# Designing an antibody Fv against a Phycisphaerales SMP-30-like protein

The target is an SMP-30/Gluconolactonase/LRE-like region domain-containing protein from a Phycisphaerales bacterium, or possibly one domain of it. Its site spans several strands, neighbouring loops and the acidic N-terminal segment. Every structure and binding outcome described here is computed, not measured.

Target sequence: MHDLDFARADPDGTLWLTAWNGLVALREGAQGAWKIDRTIEVDTPARVTRLLGETASAWYLACDPSVVVRAEKR

Starting Fv: VH: EVQLVQSGAEVKKPGESLKISCQAFGYTFTDYFIEWIRQMPGQGLEWIGLIFPGRTKINYNENFKGQATLSADKSSSTAYLQWSSLKASDTAMYFCARIGYLPSSFGTFDYWGQGTMVTVSS VL: DVVMTQTPLSLPVTPGEPASISCTSGQSVVDSQGNTWLHWYLQKPGQSPKLLIYKASNRASGVPDRFSGSGSGTDFTLKISRVEAEDVGVYFCSQTLYLQRTFGQGTKLEIK

This is the structural model for those sequences.
């Protein structure tokens, strides 16, 4: 049972939680406890609803109502 | 102005149940997490759990699973904490708090309700 | 659970003098990007806690600049450069790196 709304689970074990203008990545830390690994924040008024994909240089995010946003990795 | 207004103080006996309300004003209720924290007399703060009303997603402090139940009513912009089978040791001030929705502010408690004092005594 | 330890637990201060509160976490509260998930709250007498400092060093809206936070990894400090009567209350540190949120025991600041 998922206690939080996760956007997806990645093959490397990362779980992504949606947040209004971005995403929060969770990973299993020391002693099996889940912790924040990193966040993605985009400068957009649209609500981020889902991580669609990831390349070496960018994240691709679905936003309400039907917009795809490309967020550059730093 | 953002405000969280909680239901009034309650006096309970051991074994009874509890339902506290936390009504949100001044912001879009479904856009923010609501977290519940309690403060026992003369003691620190304990995190109870969180709810995201927009998708009815819930996570509990492991120590309170089976005792605490969180819920929300979107139409009234109200979050609820239910507590089953109260014990004297559950006497505490119970707070609801809104957390930041942005990834950078996730987990910070930017607005708190006024608290609901719950006294459990025989 | 990540244990958060505050010192001192009681802090009497003469008005106008500085104050310093320490918070130590049992584990690092820093994420892979270097963001620190350590926050400070003040609970004034008879009130709910209010956010003072977020992510170790950022003042929340409306918080006077006499409050500052610093630290990294597991060791954190809240400083008040010049204590005023309105600063009395209990100060809590909190970590939110882990889903299981935890708080320090609290430091009661009083005017002596």

The prefixes H: and L: mark the binder's heavy and light chains, and residues without a prefix belong to the target. Numbering is sequential along each chain.

At the start, CDR-H3 lies against Ala19 to Gly22, CDR-H2 meets Asp3 to Asp5, and the light chain runs along the strand from Ala33 to Thr39. Each trial mutates the working design, the best so far, and is compared with it.

## Trial 1: H:R55K/H:L102N/H:F106L

H:R55K/H:L102N/H:F106L gives a poorer predicted binder. In the starting design, H:Arg55 forms a salt bridge with Asp5, H:Leu102 rests on Asn21, and H:Phe106 covers Val24 and Ile36. The variant cannot be placed reliably on the target. Reduced hydrophobic cover is a possible cause, but no mutation can be singled out.

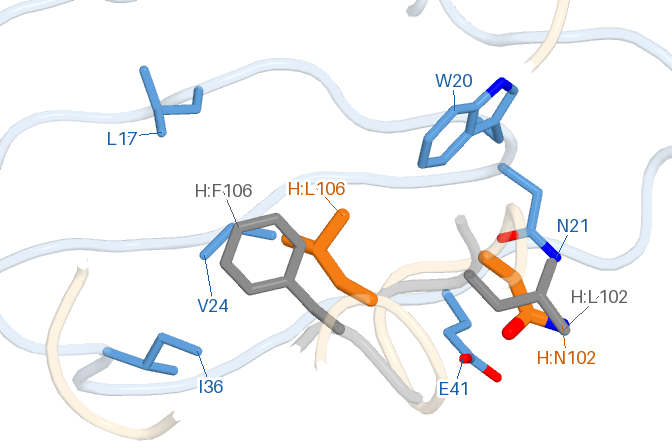
H:F106L and H:L102N near Trp20, Asn21, Val24 and Ile36, with old side chains gray, new ones orange and target residues blue. In every panel, a dashed line is a polar contact in that particular model; the text counts only contacts that most of the models share.

## Trial 2: H:L102I/H:S104R/L:Y98D

Predicted affinity is about the same with H:L102I/H:S104R/L:Y98D, so the starting design stays. Position H:102 shifts its contact from Asn21 to Trp20, and H:Arg104 forms a salt bridge with Glu41, where serine made a hydrogen bond. L:Asp98 only grazes Ala33 and Lys35, which the tyrosine covered. These changes may offset one another.

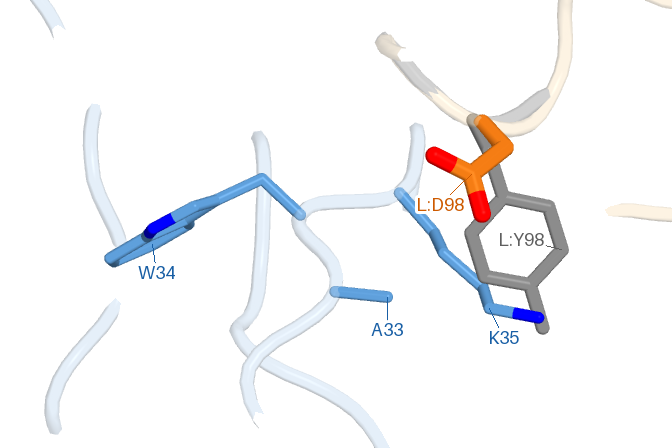
L:Y98D beside Ala33, Trp34 and Lys35.

## Trial 3: H:L102R/H:P103V

H:L102R/H:P103V brings a predicted gain and becomes the working design. H:Arg102 lies against Trp20 as well as Asn21. H:Val103 keeps most of the proline's contacts and adds a hydrogen bond from its backbone to Asn21, while H:Tyr101 now pairs with the backbone of Trp20. Unlike proline, valine has a backbone NH to donate. The added bonding plausibly outweighs the lost hydrogen bond between H:Ser104 and Glu41, though the mutations are not tested separately.

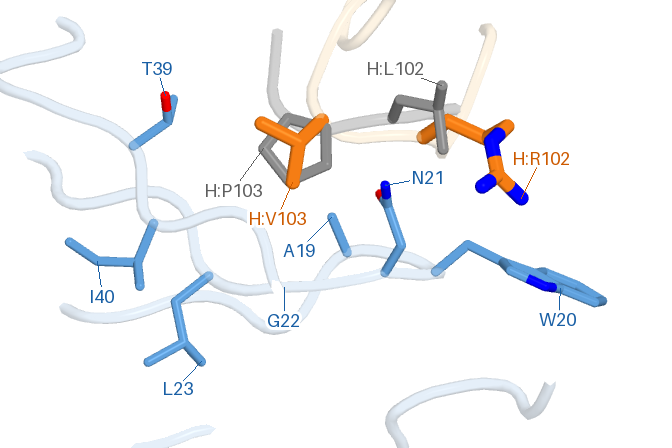
H:P103V and H:L102R with Trp20, Asn21, Gly22 and Thr39.

## Trial 4: H:F33L/L:Q33N

H:F33L/L:Q33N leaves predicted affinity essentially unchanged and is not kept. H:Leu33 loses the phenylalanine's contacts with Leu4 and Phe6, which therefore seem to contribute little. L:Asn33, a shorter amide than glutamine, still lies against Arg38 and bonds to the Thr39 backbone.

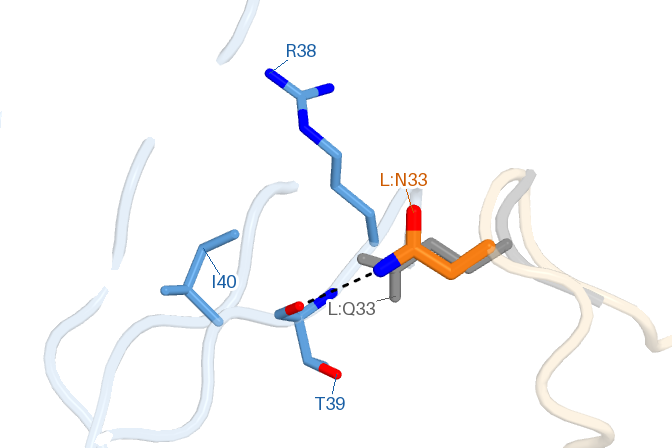
L:Q33N beside Arg38, Thr39 and Ile40.

## Trial 5: H:R102P/L:D31S/L:Y98L

Predicted affinity is far lower with H:R102P/L:D31S/L:Y98L. No dependable complex emerges, so only the old contacts are known: H:Arg102 with Trp20 and Asn21, L:Asp31 with Ile36 and Asp37, and L:Tyr98 with Ala33 and Lys35. Proline may distort CDR-H3 where its backbone bonds to the target, but the light-chain mutations could also be responsible.

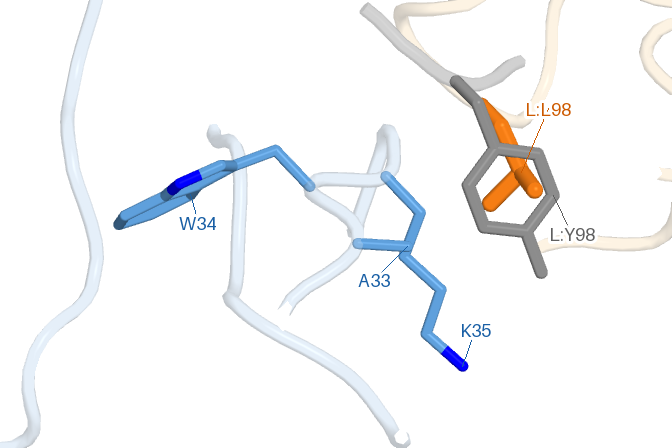
L:Y98L with Ala33, Trp34 and Lys35.

## Trial 6: L:Y98E/L:L99M

L:Y98E/L:L99M yields a comparable predicted binder, and the working design stays. L:Glu98 trades the tyrosine's contact with Ala33 for a salt bridge to Lys35. L:Met99 loses Leu4 but still touches Leu26 and Trp34 and keeps the backbone bond to Trp34. Charge pairing with Lys35 appears able to stand in for aromatic packing.

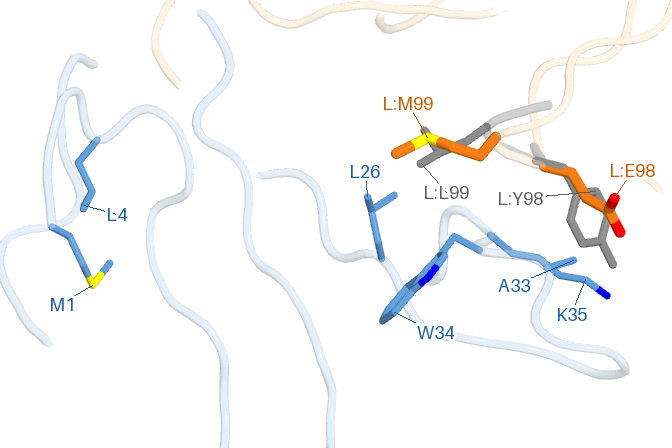
L:L99M and L:Y98E among Leu4, Leu26, Trp34 and Lys35.

## Trial 7: H:N59Y/H:V103N/L:S32Y

A large predicted loss follows H:N59Y/H:V103N/L:S32Y, and the variant has no reliable placement. Beforehand, H:Asn59 only brushes Leu4, H:Val103 fits among Asn21, Gly22, Thr39 and Glu41, and L:Ser32 hydrogen-bonds to Asp37. A polar amide may suit the valine's niche poorly, and either tyrosine may crowd the interface.

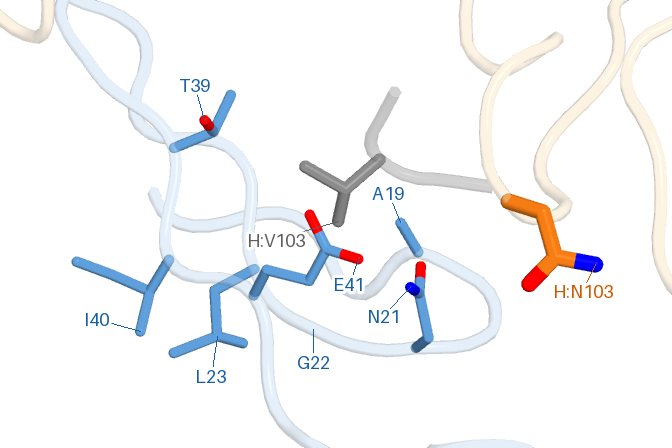
H:V103N, laid onto the earlier design's pose, near Asn21, Gly22, Thr39 and Glu41.

## Trial 8: H:Y32T/L:Q33E

With H:Y32T/L:Q33E, predicted affinity holds level, and neither mutation is adopted. Position H:32 has no persistent target contact with either side chain. L:Glu33 reproduces the glutamine's contacts with Arg38 and the Thr39 backbone, but its new charge produces no salt bridge with the arginine.

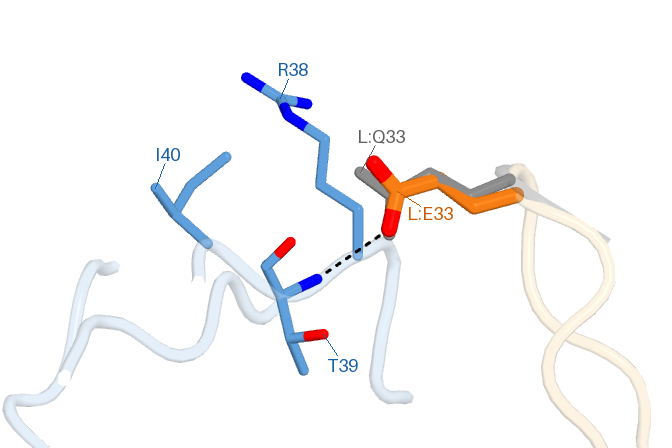
L:Q33E next to Arg38, Thr39 and Ile40.

## Trial 9: H:K57Y/H:V103M/L:W37I

The modelled interface deteriorates sharply with H:K57Y/H:V103M/L:W37I. L:Ile37 fails to reach Ile36 and Thr39, which the tryptophan covered, and L:Asp31 comes away from Ile36 and Asp37. H:Met103 keeps the valine's contacts and adds Val24, while position H:57 moves from Asp3 to Leu4. The loosened light chain is the most evident explanation, though it is not isolated.

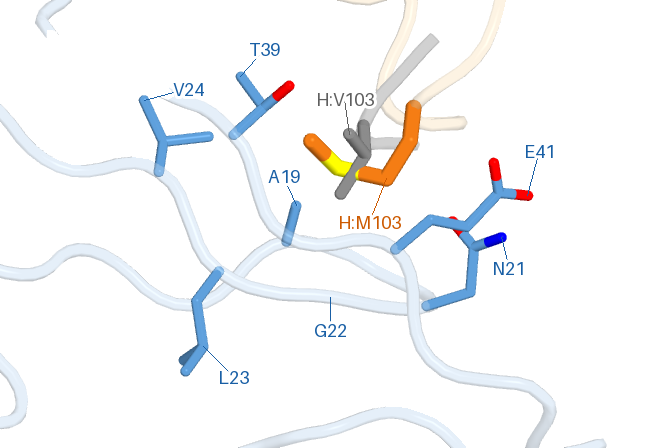
H:V103M among Asn21, Gly22, Val24, Thr39 and Glu41.

## Trial 10: H:F52D/H:I58T/L:W37Y

Predicted affinity increases with H:F52D/H:I58T/L:W37Y, and all three mutations are carried forward. H:Thr58 pairs backbone to backbone with Asp3, which the isoleucine only skimmed in the previous working design, and H:Asn59 gains contact with His2. H:Asp52 gives up a marginal contact with Phe6. L:Tyr37 loses Thr39 but keeps an aromatic ring on Ile36. A closer fit to the N-terminal segment may account for the gain.

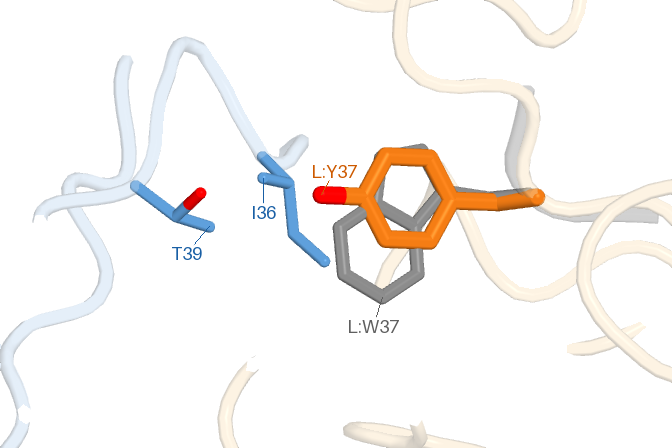
L:W37Y beside Ile36 and Thr39.

## Trial 11: H:Y101V/H:F106Y/L:S32Y

The H:Y101V/H:F106Y/L:S32Y variant is a poorer predicted binder. H:Val101 retains the contacts with Trp20, and H:Tyr106 those with Ala19 and Val24. L:Tyr32 keeps the backbone pairing with Asp37 and reaches Arg38, but loses the serine's additional bond to the Asp37 backbone. H:Lys57 also leaves Asp3 and Leu4. These losses could explain the result, as could placing the hydroxyl of H:Tyr106 near a nonpolar patch.

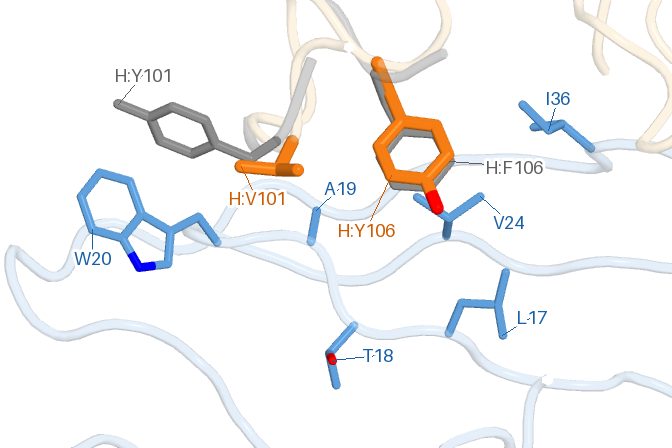
H:F106Y and H:Y101V with Ala19, Trp20, Val24 and Ile36.

## Trial 12: H:K57F/L:Y37A

H:K57F/L:Y37A makes predicted affinity much lower. H:Lys57 lay along Asp3, Leu4 and Asp5, and L:Tyr37 on Ile36, but neither replacement holds a target contact. H:Thr58 also loses its bond to Asp3, and L:Asp31 its contact with Asp37. Phenylalanine is a poor match for an acidic segment, and alanine is probably too small to replace the ring, echoing trial 9.

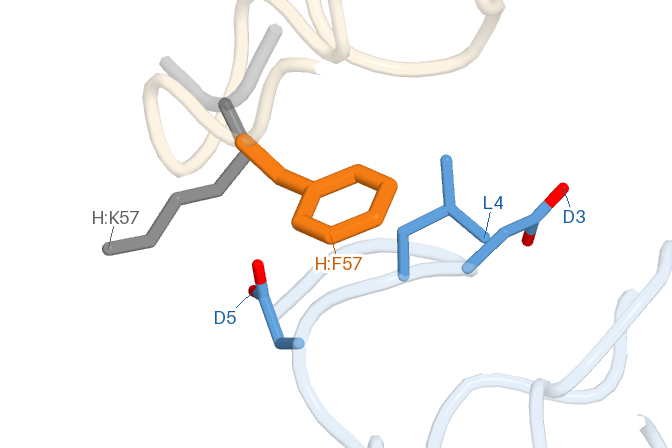
H:K57F beside Asp3, Leu4 and Asp5.

## Trial 13: H:Y32L/H:K57R/H:Y101V

H:Y32L/H:K57R/H:Y101V brings no clear predicted change and is set aside. H:Leu32 grazes Trp20 as the tyrosine did, and H:Val101 preserves the packing and backbone bond there. H:Arg57 keeps only a faint touch on Asp3, and the contacts of H:Thr58 with Asp3 and H:Asn59 with His2 disappear. That this costs so little points toward L:Y37A in trial 12 and weakens the N-terminal explanation for trial 10.

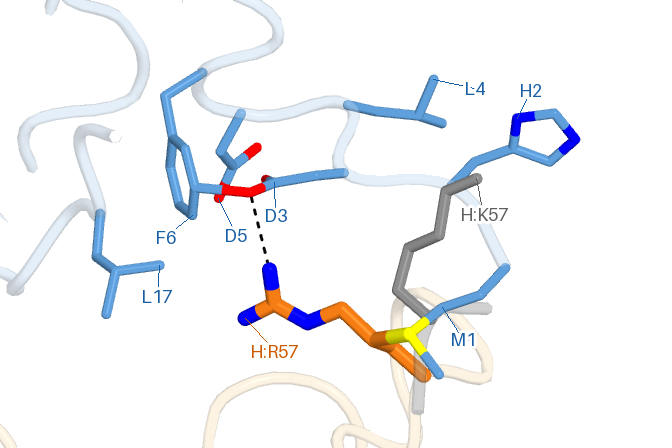
H:K57R along the target segment from Met1 to Phe6.

## Trial 14: H:Y101I/H:V103P/L:L97F

Predicted affinity decreases steeply with H:Y101I/H:V103P/L:L97F. H:Ile101 keeps the contacts with Trp20, and L:Phe97 those with Lys35 and Ile36. H:Pro103 touches Ala19 again but forfeits the backbone bond to Asn21. That fits trial 3, although the contacts alone do not explain so large a loss, and the bulkier L:Phe97 may contribute.

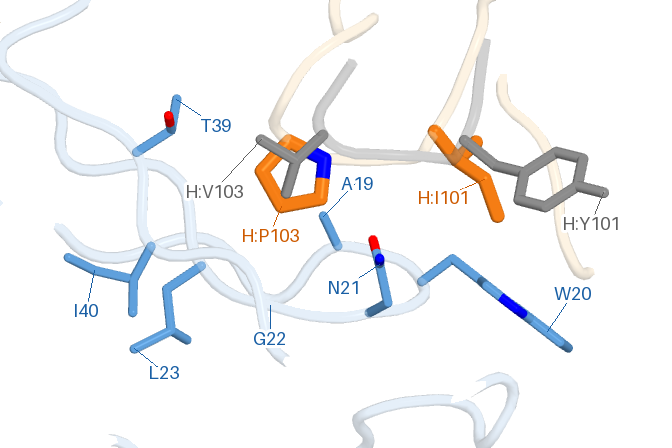
H:V103P and H:Y101I near Ala19, Trp20, Asn21 and Thr39.

## Trial 15: L:S32P/L:Y37N/L:L99I

L:S32P/L:Y37N/L:L99I gives a much poorer predicted binder. L:Pro32, lacking both the NH and the hydroxyl of serine, touches Asp37 without hydrogen bonding. L:Asn37 scarcely reaches Ile36. L:Ile99 keeps the backbone bond to Trp34 but exchanges packing against His2 and Trp34 for Leu26. Together, the mutations probably loosen the light chain's fit along the strand.

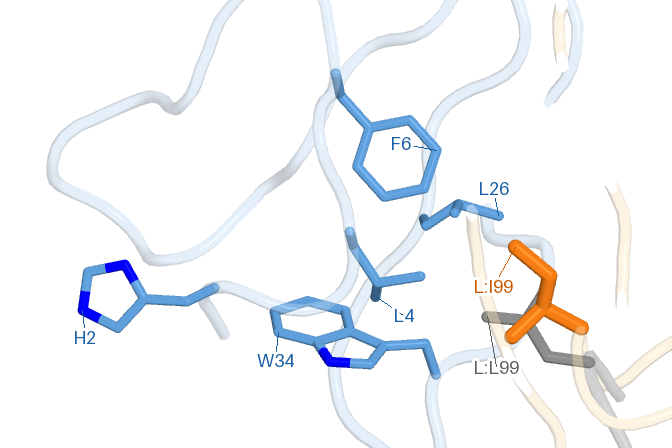
L:L99I among His2, Leu4, Leu26 and Trp34.

## Trial 16: H:R55N/H:K57H/H:V103S

H:R55N/H:K57H/H:V103S results in a predicted loss. H:Asn55 replaces the salt bridge to Asp5 with a hydrogen bond, and H:His57 adds bonds to the backbone of Asp3 and Asp5. H:Ser103 gains a bond to Asn21 but no longer packs against Asn21, Gly22 or Glu41. The new hydrogen bonds apparently fail to repay the lost charge pairing and packing.

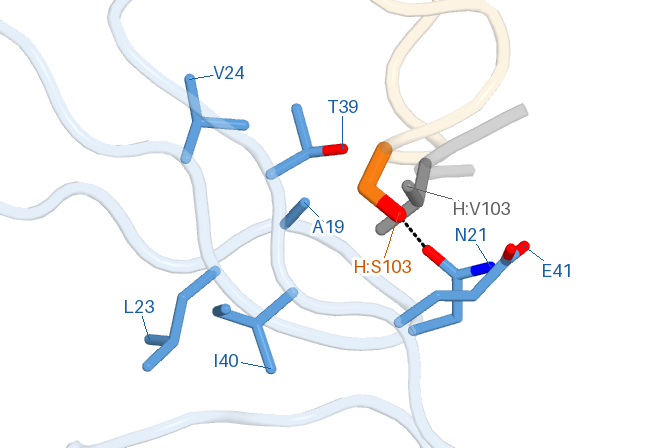
H:V103S with Asn21, Thr39 and Glu41.

## Trial 17: H:G54Y/H:I99G/H:Y101I

The modelled interface improves with H:G54Y/H:I99G/H:Y101I, which becomes the working design. H:Tyr54 lays a ring against Arg47 and Thr49, where glycine made no lasting contact. H:Ile101 holds Trp20 as before, and position H:99 stays clear of the target. H:Asp31 switches from Arg47 to Trp20, while the H:Thr30 backbone bonds to Arg47. The new aromatic contact is a likely contributor, though H:Gly99 could help indirectly by letting CDR-H3 adjust.

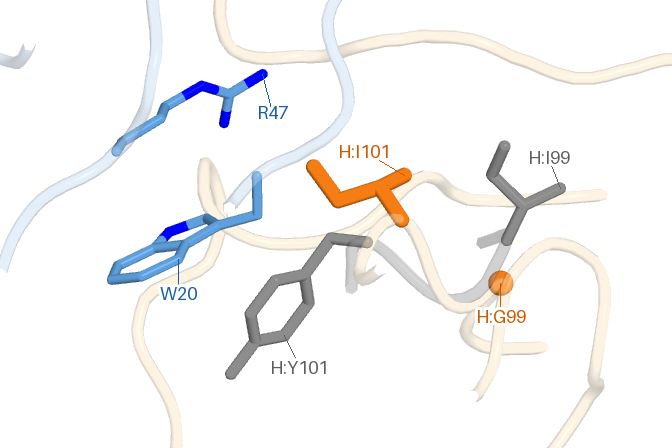
H:Y101I and H:I99G with Trp20 and Arg47.

## Trial 18: H:Y54F/H:I101V

Predicted affinity barely moves with H:Y54F/H:I101V, and the working design is retained. H:Phe54 covers Arg47 and Thr49 as tyrosine does, suggesting that the hydroxyl is dispensable. H:Val101 loses its packing against Trp20 but keeps the backbone bond. Arg47 swaps its salt-bridge partner from H:Asp52 to H:Asp31.

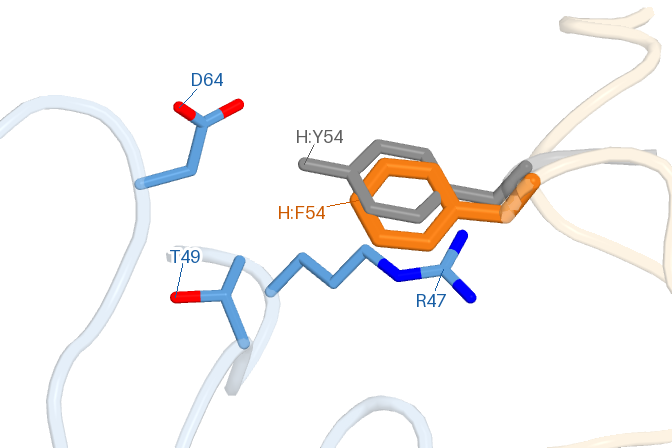
H:Y54F beside Arg47, Thr49 and Asp64.

## Final design: H:F52D/H:G54Y/H:I58T/H:I99G/H:Y101I/H:L102R/H:P103V/L:W37Y

The best design combines the mutations of trials 3, 10 and 17. It is a far better predicted binder than the starting Fv, and its interface is modelled with confidence.

Final Fv: VH: EVQLVQSGAEVKKPGESLKISCQAFGYTFTDYFIEWIRQMPGQGLEWIGLIDPYRTKTNYNENFKGQATLSADKSSSTAYLQWSSLKASDTAMYFCARGGIRVSSFGTFDYWGQGTMVTVSS VL: DVVMTQTPLSLPVTPGEPASISCTSGQSVVDSQGNTYLHWYLQKPGQSPKLLIYKASNRASGVPDRFSGSGSGTDFTLKISRVEAEDVGVYFCSQTLYLQRTFGQGTKLEIK

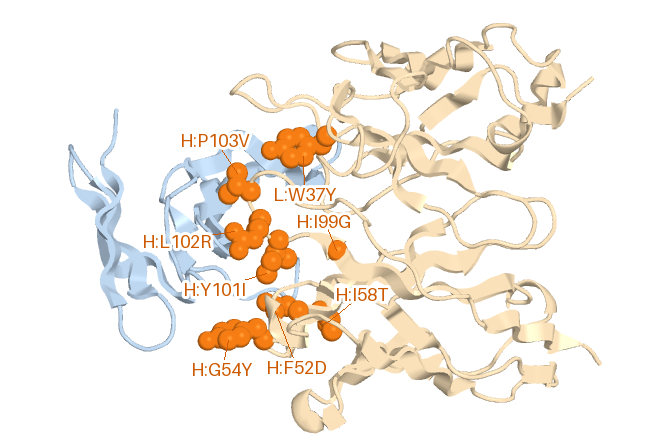
The whole final complex, with the target pale blue, the binder pale orange and side chains that differ from the start as orange spheres.

## What this target wants from a binder

The predictions favor backbone hydrogen bonds supported by well-fitted side chains. Because every trial combines mutations, preferences at single positions remain inferences.

Along the target strand, L:Leu99, L:Leu97 and L:Ser32 pair with the backbones of Trp34, Ile36 and Asp37. A small, hydrogen-bonding serine suits L:32. Position L:37 appears to need an aromatic ring against Ile36, since every variant without one shows a large predicted loss.

In CDR-H3, the predictions favor backbone bonds from H:101 to Trp20 and from H:103 to Asn21, with compact, nonpolar valine at H:103. H:Arg102 lies against Trp20 and Asn21, and H:Phe106 covers Ala19, Val24 and Ile36. In CDR-H2, they favor an aromatic residue at H:54 against Arg47 and Thr49, an acidic partner for Arg47, and a basic side chain near Asp5, supplied by H:Lys57 in the final design.

There is room for variation at H:32, H:101, L:33 and L:98. The predictions argue against proline at H:102, H:103 or L:32, tyrosine at L:32, polar residues at H:103, and removing the ring at L:37. Variants with an aromatic residue at H:57 or a replacement for H:Phe106 are also poorer predicted binders, although their accompanying mutations may be the cause.